# Minibinder variants against the glycine--tRNA ligase alpha subunit from Pseudomonadota

Target, glycine--tRNA ligase alpha subunit: MTGEITYGLERLAMYIQGVDSVYDLVWSDGPLGKTTYGDVFHQNEVEQSTYNFEYADVDFLFTCFEQYEKEAQQLLALENPLPLPAYERILKAAHSFNLLDARKAISVTERQRYILRIRTLTKAVAEAYYASREALGFPMCNKEK

Starting design, the first baseline: PPSFKNLSDFAEYLFRRARRSGNGSRLVGIALLLLAAAEDDDDDDDDEEFLVALRLAAAYFSQ

Backbone model:
Amino acid sequence: MTGEITYGLERLAMYIQGVDSVYDLVWSDGPLGKTTYGDVFHQNEVEQSTYNFEYADVDFLFTCFEQYEKEAQQLLALENPLPLPAYERILKAAHSFNLLDARKAISVTERQRYILRIRTLTKAVAEAYYASREALGFPMCNKEK
Amino acid sequence: PPSFKNLSDFAEYLFRRARRSGNGSRLVGIALLLLAAAEDDDDDDDDEEFLVALRLAAAYFSQ
């Protein structure tokens, strides 16, 4: 059994079960009653929060931010840039920053510098994505007619 | 071919397309990124709104 959730299947199940939130999906329906995705994921929320605020290694998080930033920059610098993988790296860098900030590991002055670095990457990815779609002639727009 | 004036115009198109698609969360995530980038150009310095926008984009893009 894997602990991995396949989001495509969950969205289909939401239509079948008539619910508006993935957490309201029935996970199992046994003799003791229904168990929803929300019931199952509560432990994950507790464990992730405990890691985030108590056990996360601050030096590891600073390293993660720098490596995700570096990788996003490298993906955008390719001859044929890969803006969507770069976007994923920015989101991971921003998450690392959020944990560092919540732990008060970043001074007020450094906080502004980190946010500026994230803003710079966000703009670069957005412009690279726009340029890549423009070069293709905005193919999704043509298919909507 | 179609064209767009700026990032905000393209983001609005992506939101409309996501509404018509039963599986459009990834498009919403991309649209939110484009809006976050466009707000940076409006001389708006609200860093907290920017960070909230990125957290929301991550939730949609990673679904």
């Amino acid at each position: 059994m894997t602990g991995e959730i396949t989001y495509g299947l969950e969205r289909l199940a939401m239509y079948i079960q008539g619910v508006d939130s993935v957490y309201d999906l029935v996970w199992s329906d046994g003799p003791l009653g229904k168990t929803t995705y929300g019931d199952v994921f509560h432990q994950n929320e507790v464990e992730q929060s405990t890691y985030n605020f108590e056990y996360a290694d601050v030096d590891f998080l600073f390293t993660c931010f720098e490596q995700y930033e570096k990788e996003a920059q490298q993906l955008l610098a390719l001859e044929n840039p890969l803006p969507l993988p770069a976007y994923e790296r920015i989101l991971k860098a921003a998450h690392s920053f959020n944990l560092l900030d919540a732990r008060k590991a970043i001074s007020v002055t450094e906080r502004q510098r980190y946010i500026l670095r994230i803003r710079t990457l966000t703009k670069a990815v957005a412009e690279a994505y726009y340029a890549s779609r423009e070069a293709l002639g905005f193919p999704m727009c043509n298919k909507e007619k | 071919p179609p064209s767009f004036k700026n990032l905000s115009d393209f983001a609005e198109y992506l939101f409309r397309r996501a509404r018509r698609s039963g599986n459009g969360s990834r498009l919403v995530g991309i649209a939110l990124l484009l809006l976050a980038a466009a707000e940076d150009d409006d001389d708006d310095d609200d860093d907290e709104e920017f960070l909230v926008a990125l957290r929301l984009a991550a939730a949609y893009f990673s679904q």

The structures and effects described here were computed by a prediction model, not measured, and may not reflect real binding.

Variant 1 carried F50Y/L51V, two neighboring mutations in the binder's third helix. It was a far poorer predicted binder than the baseline, which stayed as it was. In the baseline, Phe50 lay against the target's Ile115, Ile118, Arg119 and Thr122, while Leu51 touched the target's Phe97 and Ile115. The model could not place the variant reliably, so there were no new contacts to compare. One possible reason is that Tyr50 brought a polar hydroxyl to a largely greasy site.

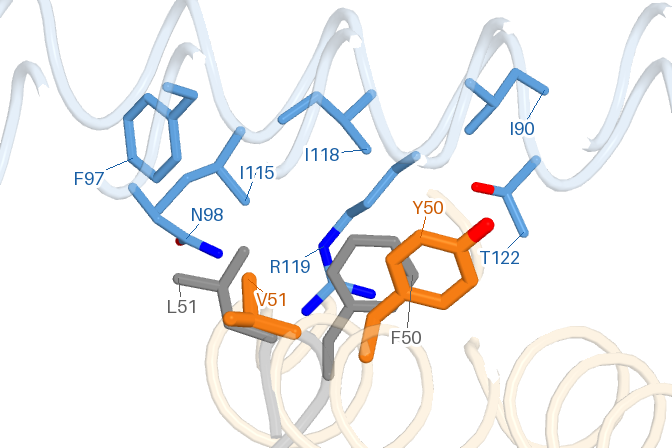
Close-up of F50Y/L51V laid onto the earlier design's pose, with old side chains gray, new ones orange, and the target's Ile90, Phe97, Asn98, Ile115, Ile118, Arg119 and Thr122 blue. In every panel, a dashed line is a polar contact in that particular model; the discussion ignores those that don't recur across predictions.

Variant 2 combined E48Q in helix 3 with Q63R at the binder's C-terminal end. Predicted affinity decreased, and the baseline was kept. Glu48 had formed a salt bridge with the target's Arg111; Gln48 made only slight contact with it. Residue 63 had no steady contact with the target before or after. The binder's Arg17 also lost its contact with the target's Met140. The likeliest reason for the drop is that neutral Gln could not replace the charge pairing with Arg111.

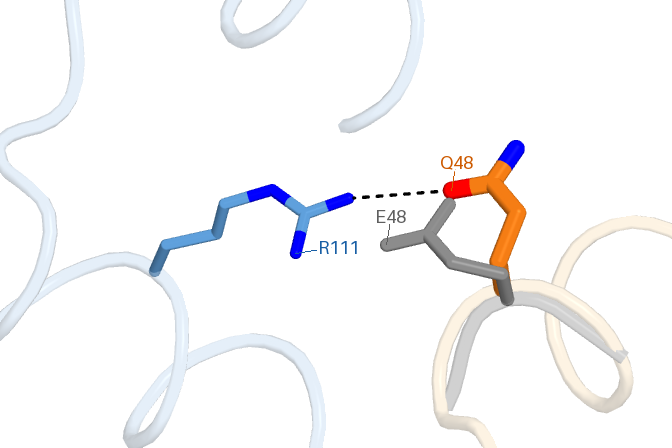
Close-up of E48Q, showing the target's Arg111.

Variant 3 paired P1G, at the start of the binder, with L27Y in helix 2. Its predicted affinity was far below the baseline's, so neither mutation was carried forward. Pro1 had only grazed the target's Gly137, and Gly1 had no steady contact. Leu27 had rested on the target's Met140, a contact Tyr27 did not keep. The whole pose moved: the binder's Asp40 lost its salt bridge with the target's Arg119, while the backbone of Asp46 gained a hydrogen bond to that same arginine. Perhaps the larger, more polar Tyr suited the spot beside Met140 less well than Leu.

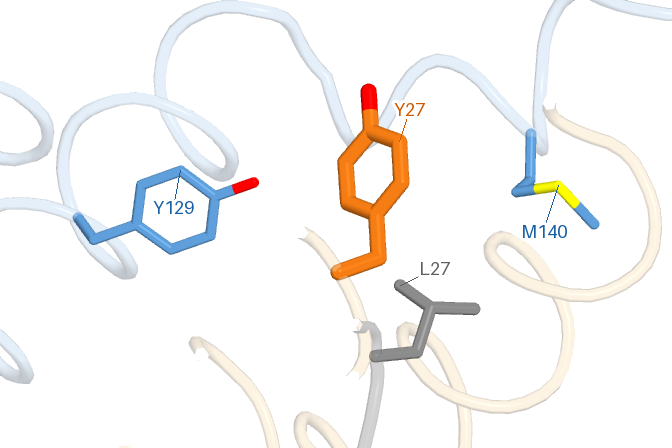
Close-up of L27Y, showing the target's Tyr129 and Met140.

Variant 4 tested L7V in helix 1 together with F61R near the end of helix 3. This was a poorer predicted binder, and the baseline did not change. Leu7 had sat against the target's Ala126 and Tyr130, but the shorter Val7 held no steady contact. Phe61 had covered the target's Leu84, Tyr87, Glu88 and Leu91, whereas Arg61 kept only Leu91. Elsewhere, the binder's Tyr13 lost a hydrogen bond to the backbone of the target's Cys141, and Gly29 lost its backbone hydrogen bond to the target's Tyr87. A charged Arg may have been a poor match for the greasy side chains of Leu84 and Leu91, though L7V could have contributed too.

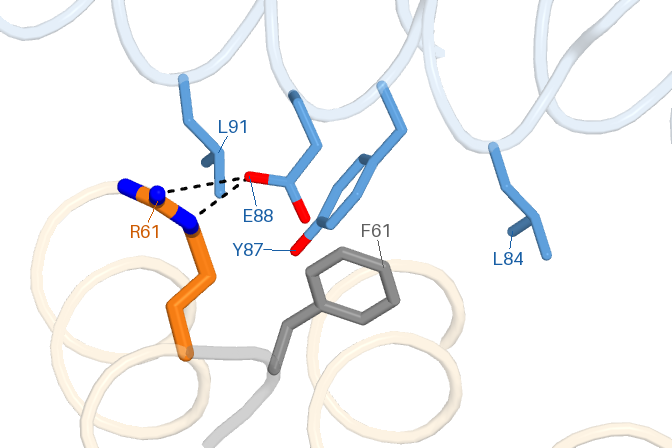
Close-up of F61R, showing the target's Leu84, Tyr87, Glu88 and Leu91.

Variant 5 joined R26D in helix 2 to L51W in helix 3. It was a much poorer predicted binder, and the baseline stood. Arg26 had been only lightly in contact with the target's Leu84 and Glu88. Leu51 had filled a spot against the target's Phe97 and Ile115. No trustworthy pose came back for the variant, so its own contacts are unknown. Trp is much bulkier than Leu and may have been too large for that spot.

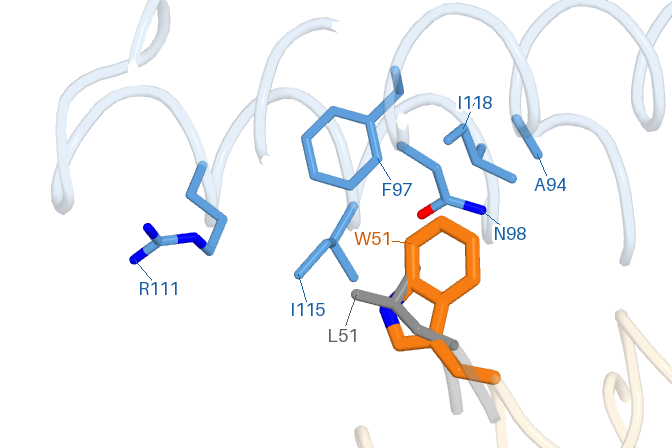
Close-up of L51W, showing the target's Ala94, Phe97, Asn98, Arg111, Ile115 and Ile118.

Variant 6 held F10W in helix 1 and D40E in the loop after helix 2. Predicted affinity fell sharply, leaving the baseline in place. Phe10 had nestled among the target's Tyr129, Tyr130, Arg133 and Phe138, and Asp40 had formed a salt bridge with the target's Arg119. The variant's position was too uncertain to show what became of either contact. D40E kept the negative charge, so the extra bulk of Trp10 is a plausible cause, but the two mutations were not separated.

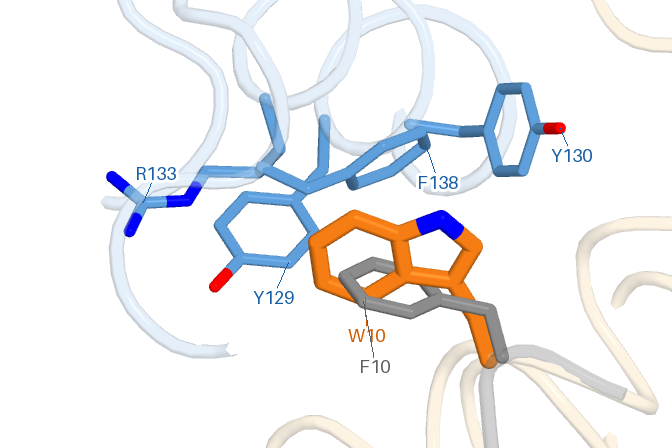
Close-up of F10W laid onto the earlier design's pose, showing the target's Tyr129, Tyr130, Arg133 and Phe138.

Variant 7 brought together A37M in helix 2 and L54A in helix 3. It was a far poorer predicted binder than the baseline, which remained unchanged. Ala37 had sat against the target's Thr122. Leu54 had touched the target's Leu91, Ala94, Ile118 and Thr122 only lightly. The model again failed to settle on a pose. Met is much larger than Ala, and there may have been little room for it beside Thr122.

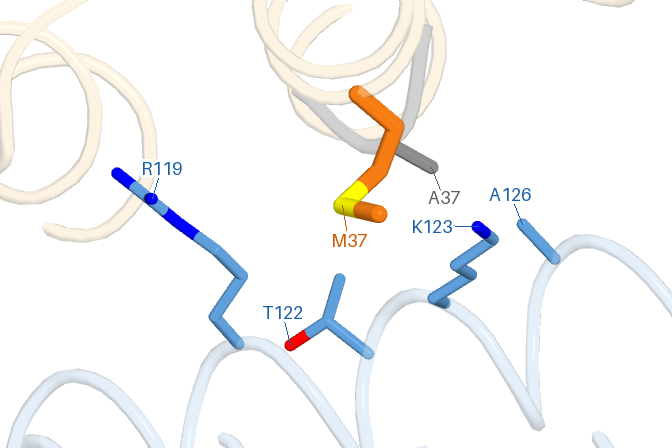
Close-up of A37M, showing the target's Arg119, Thr122, Lys123 and Ala126.

Variant 8 carried F4I, in the loop before helix 1, and A37L in helix 2. Predicted affinity was again greatly reduced, and the baseline was retained. Phe4 had rested on the target's Tyr130, Phe138 and Cys141, with its backbone hydrogen-bonded to Tyr130. Ala37 had faced the target's Thr122. With no dependable pose for the variant, the loss cannot be divided between the mutations. Crowding by the larger Leu37 is one possible reason.

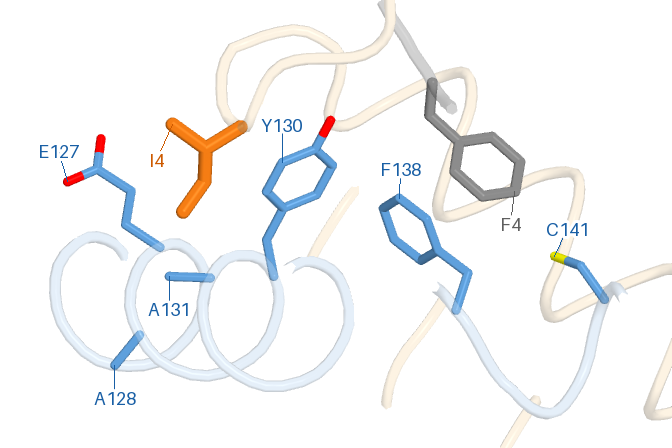
Close-up of F4I laid onto the earlier design's pose, showing the target's Glu127, Ala128, Tyr130, Ala131, Phe138 and Cys141.

Variant 9 combined L33F in helix 2 with F61Y in helix 3. It was a better predicted binder and became the new baseline, with both mutations carried forward. Phe33 kept Leu33's contacts with the target's Tyr87, Thr122, Val125 and Ala126, and added Ile90. Tyr61 gave up Leu84 and Tyr87, held on to Glu88 and Leu91, and formed a new hydrogen bond to Glu88. The pose shifted, and the binder's Tyr13 lost its hydrogen bond to the backbone of the target's Cys141. The larger aromatic ring at position 33 may have helped by covering more greasy surface, but the pair was tested only together.

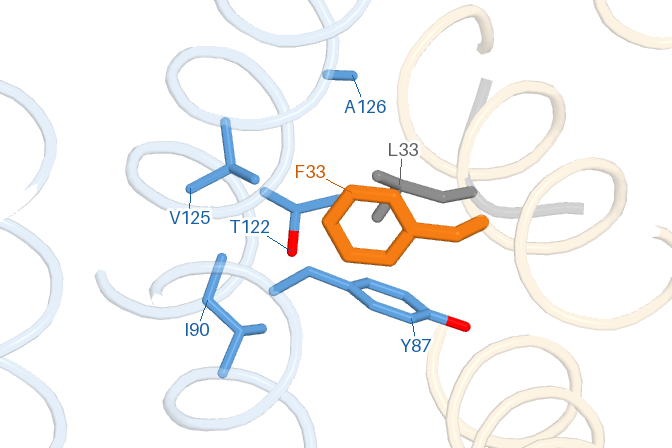
Close-up of L33F, showing the target's Tyr87, Ile90, Thr122, Val125 and Ala126.

Variant 10 placed D44K and R55M in helix 3. Against the new baseline it was a much poorer predicted binder, and neither mutation was kept. Asp44 had made only marginal contact with the target's Gln112, and Arg55 had lain against the target's Ile5. The variant had no reliable pose. These modest contacts do not explain so large a loss.

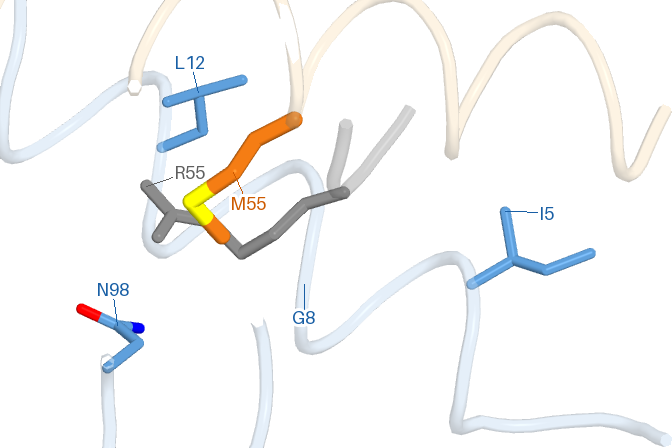
Close-up of R55M, showing the target's Ile5, Gly8, Leu12 and Asn98.

Variant 11 paired A37Q in helix 2 with F50Y in helix 3. Predicted affinity dropped far below the baseline's, so the baseline held. On paper, the new side chains bonded well: Gln37 formed hydrogen bonds to the target's Thr122 and to the backbone of Lys123, and Tyr50 formed one to Thr122. However, Tyr50 lost Phe50's contact with the target's Ile118, and the pose moved. The binder's Leu7, Ile30 and Phe33 each lost a contact, with the target's Ala126, Tyr87 and Ile90 respectively. The new polar bonds may not have made up for the greasy contact given up.

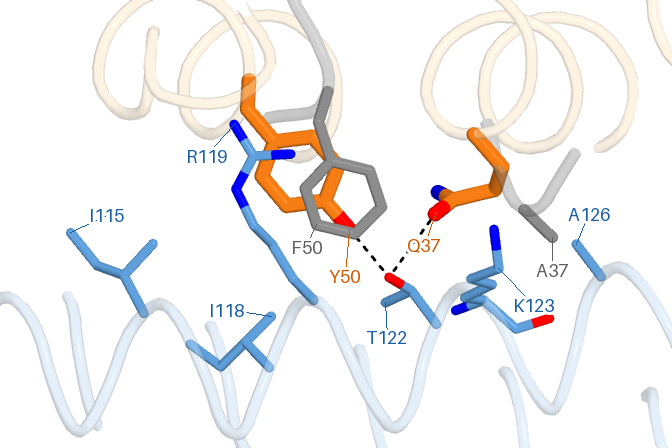
Close-up of A37Q/F50Y, showing the target's Ile115, Ile118, Arg119, Thr122, Lys123 and Ala126.

Variant 12 tested F4L in the first loop with Y61G in helix 3. Predicted affinity was essentially unchanged, and the baseline was kept. That is surprising from the contacts alone. Leu4 lost everything Phe4 had made with the target's Tyr130, Phe138 and Cys141, and Gly61 lost both the hydrogen bond to Glu88 and the contact with Leu91. Some replacements appeared: the binder's Arg26 formed a salt bridge with Glu88, Leu54 reached Leu91, and Tyr13 touched the target's Met140. These may have offset the losses.

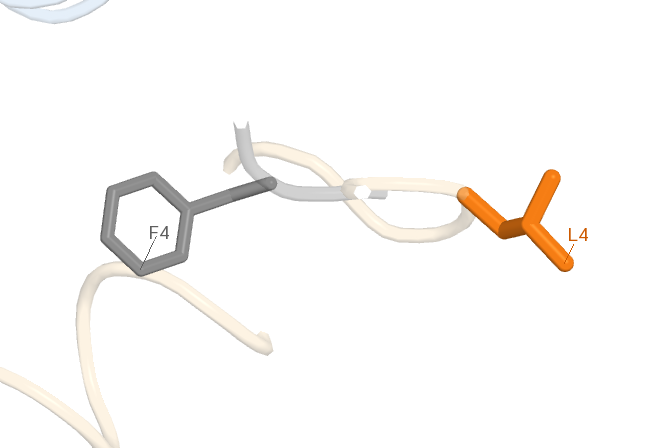
Close-up of F4L, with the old binder laid onto the new pose and no target residue close enough to be drawn.

Variant 13 put D44E and L51E into helix 3. It was a poorer predicted binder, and the baseline did not move. Position 44 had little contact with the target in either form. Leu51 had touched the target's Phe97 and Ile115; Glu51 instead formed a salt bridge with the target's Arg111 and lay close to the target's Asp101. The binder's Glu48 lost its own salt bridge with Arg111, so one charge pairing was exchanged for another. Repulsion between Glu51 and Asp101, both negative, may have added to the cost.

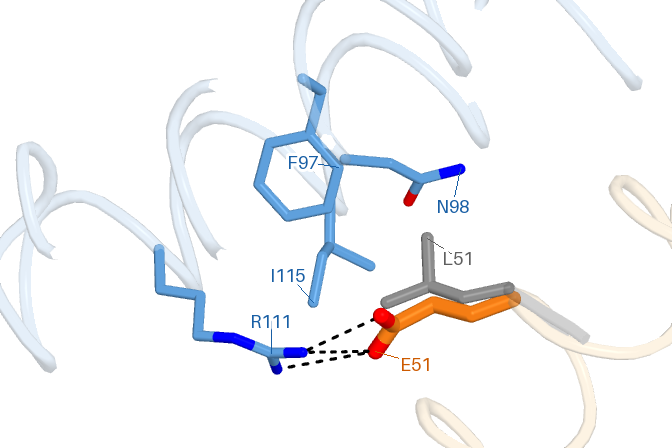
Close-up of L51E, showing the target's Phe97, Asn98, Arg111 and Ile115.

Variant 14 carried F10Y and R17A, both in helix 1. It was a better predicted binder, and both mutations joined the baseline beside L33F/F61Y. The mutated positions themselves lost contact: Tyr10 kept the target's Tyr130, Arg133 and Phe138 but not Tyr129, and Ala17 no longer reached the target's Met140. The gains came from other binder residues. Pro2 touched Phe138, Leu34 touched Tyr129, and Tyr13 regained its hydrogen bond to the backbone of Cys141. Those additions may account for the improvement, although nothing shows which mutation brought them about.

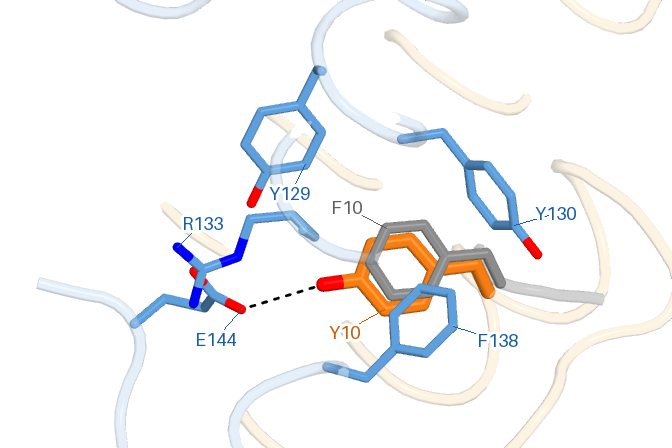
Close-up of F10Y, showing the target's Tyr129, Tyr130, Arg133, Phe138 and Glu144.

Variant 15 joined L51M to S62N, both in helix 3. It was neither a better nor a poorer predicted binder, so the baseline stayed. Met51 held the target's Phe97 and Ile115 and added Ile118. Residue 62 had no steady contact in either form. The binder's Phe50 also reached Ile115, and Arg55 formed a hydrogen bond to the target's Asn98. Met and Leu are both greasy and similar in size, which may be why the swap was tolerated.

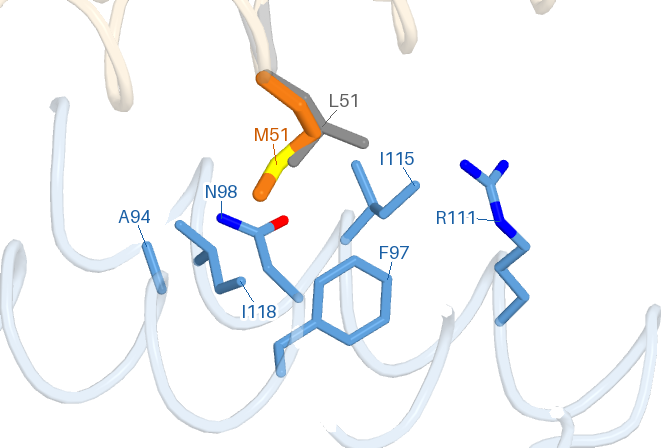
Close-up of L51M, showing the target's Ala94, Phe97, Asn98, Arg111, Ile115 and Ile118.

Variant 16 combined D46P, at the start of helix 3, with L51M. Its predicted affinity was level with the baseline's, and the baseline was left alone. Met51 made the same contacts as in variant 15. Pro46 lost the backbone hydrogen bond that Asp46 had made to the target's Arg119, but the backbone of the neighboring Asp45 formed one instead. That substitution may explain why little changed.

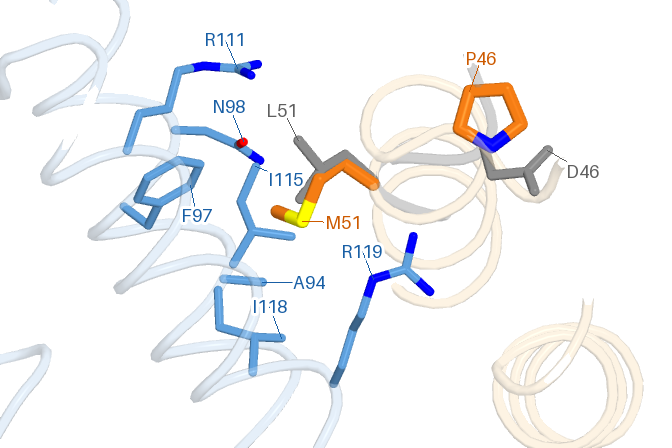
Close-up of L51M/D46P, showing the target's Ala94, Phe97, Asn98, Arg111, Ile115, Ile118 and Arg119.

Variant 17 introduced L34F in helix 2 and L54F in helix 3. It was a far poorer predicted binder, and the baseline remained. Yet both new rings touched more of the target: Phe34 added Tyr130 to Ala126 and Tyr129, and Phe54 added Ile90, Leu91 and Ile118 to Ala94. Meanwhile the binder's Gly29 lost its backbone hydrogen bond to Tyr87, Ile30 lost contact with Tyr87, and Phe33 lost Ile90. Two larger side chains may have pushed helix 2 out of a good fit.

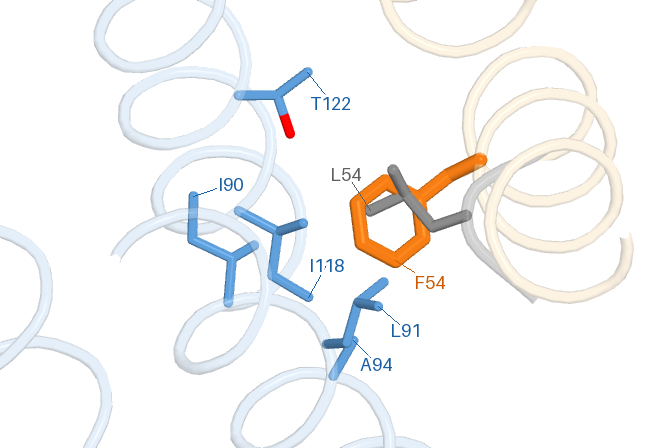
Close-up of L54F, showing the target's Ile90, Leu91, Ala94, Ile118 and Thr122.

Variant 18 paired L34V in helix 2 with F50D in helix 3. Predicted affinity decreased greatly, and the baseline was unchanged. Leu34 had lain against the target's Ala126 and Tyr129, and Phe50 against Ile118, Arg119 and Thr122. The model found no pose it could support for the variant. Asp50 was probably the heavier burden, since a small charged side chain cannot replace a greasy ring against Ile118, but L34V was not tested alone.

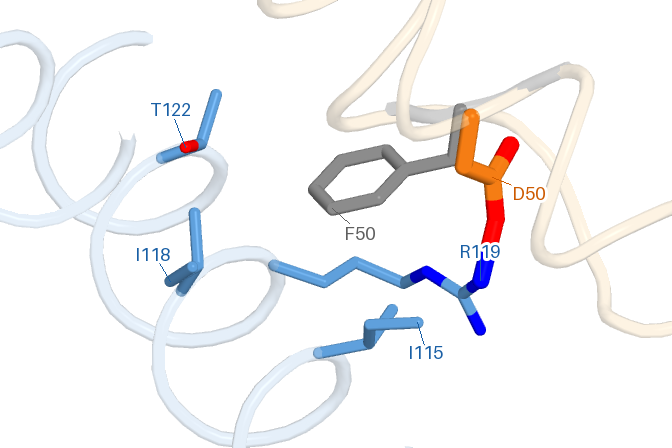
Close-up of F50D, showing the target's Ile115, Ile118, Arg119 and Thr122.

The best design overall was the baseline set by variant 14, which carried F10Y/R17A/L33F/F61Y and was a better predicted binder than the starting design: PPSFKNLSDYAEYLFRAARRSGNGSRLVGIALFLLAAAEDDDDDDDDEEFLVALRLAAAYYSQ

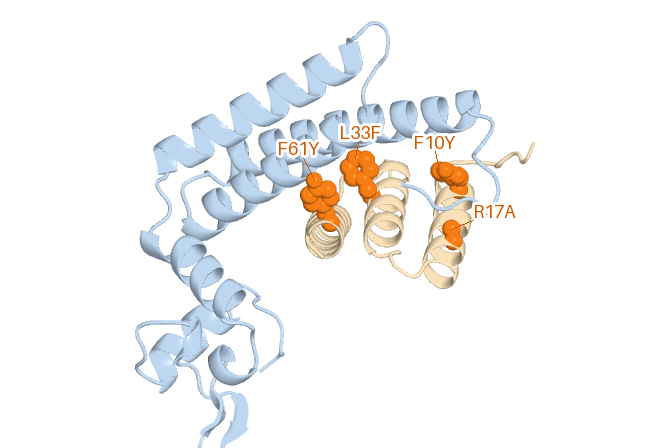
The whole final complex, with the target pale blue, the binder pale orange, and the side chains that differ from the start shown as orange spheres.

## What this target wants from a binder

The predictions favor a greasy core flanked by charge pairs. At position 50, they favor Phe against the target's Ile118, Arg119 and Thr122: Tyr, tried twice, and Asp all came with large losses, though always beside another mutation. Position 51 suits a medium-sized greasy side chain facing Phe97 and Ile115. Leu and Met were about equal, while variants with Val, Trp or Glu did worse.

Position 37, beside Thr122, appears to want something small. Met, Leu and Gln each accompanied a large drop, again always with a partner. Phe at 33 suits the pocket formed by Tyr87, Ile90, Thr122, Val125 and Ala126, although it was tested only with F61Y. Leu at 34 and 54 is the safer choice, since enlarging both together was costly.

Around the edge, Glu48 is worth keeping opposite Arg111, because a neutral Gln went with a poorer prediction. Asp47 pairs with Arg119 but was never mutated. Tyr works at position 10 near Tyr130, Arg133 and Phe138, at least alongside R17A, whereas Trp came with a large loss. At 61, Tyr can bond to Glu88, but Gly with F4L cost little, so this contact looks helpful rather than essential; Arg there is best avoided. Position 4 remains open, as Ile and Leu gave different outcomes with different partners.

The broader caution is that extra contacts at a mutated position did not guarantee a better prediction. Keeping the helices well seated seemed to matter as much.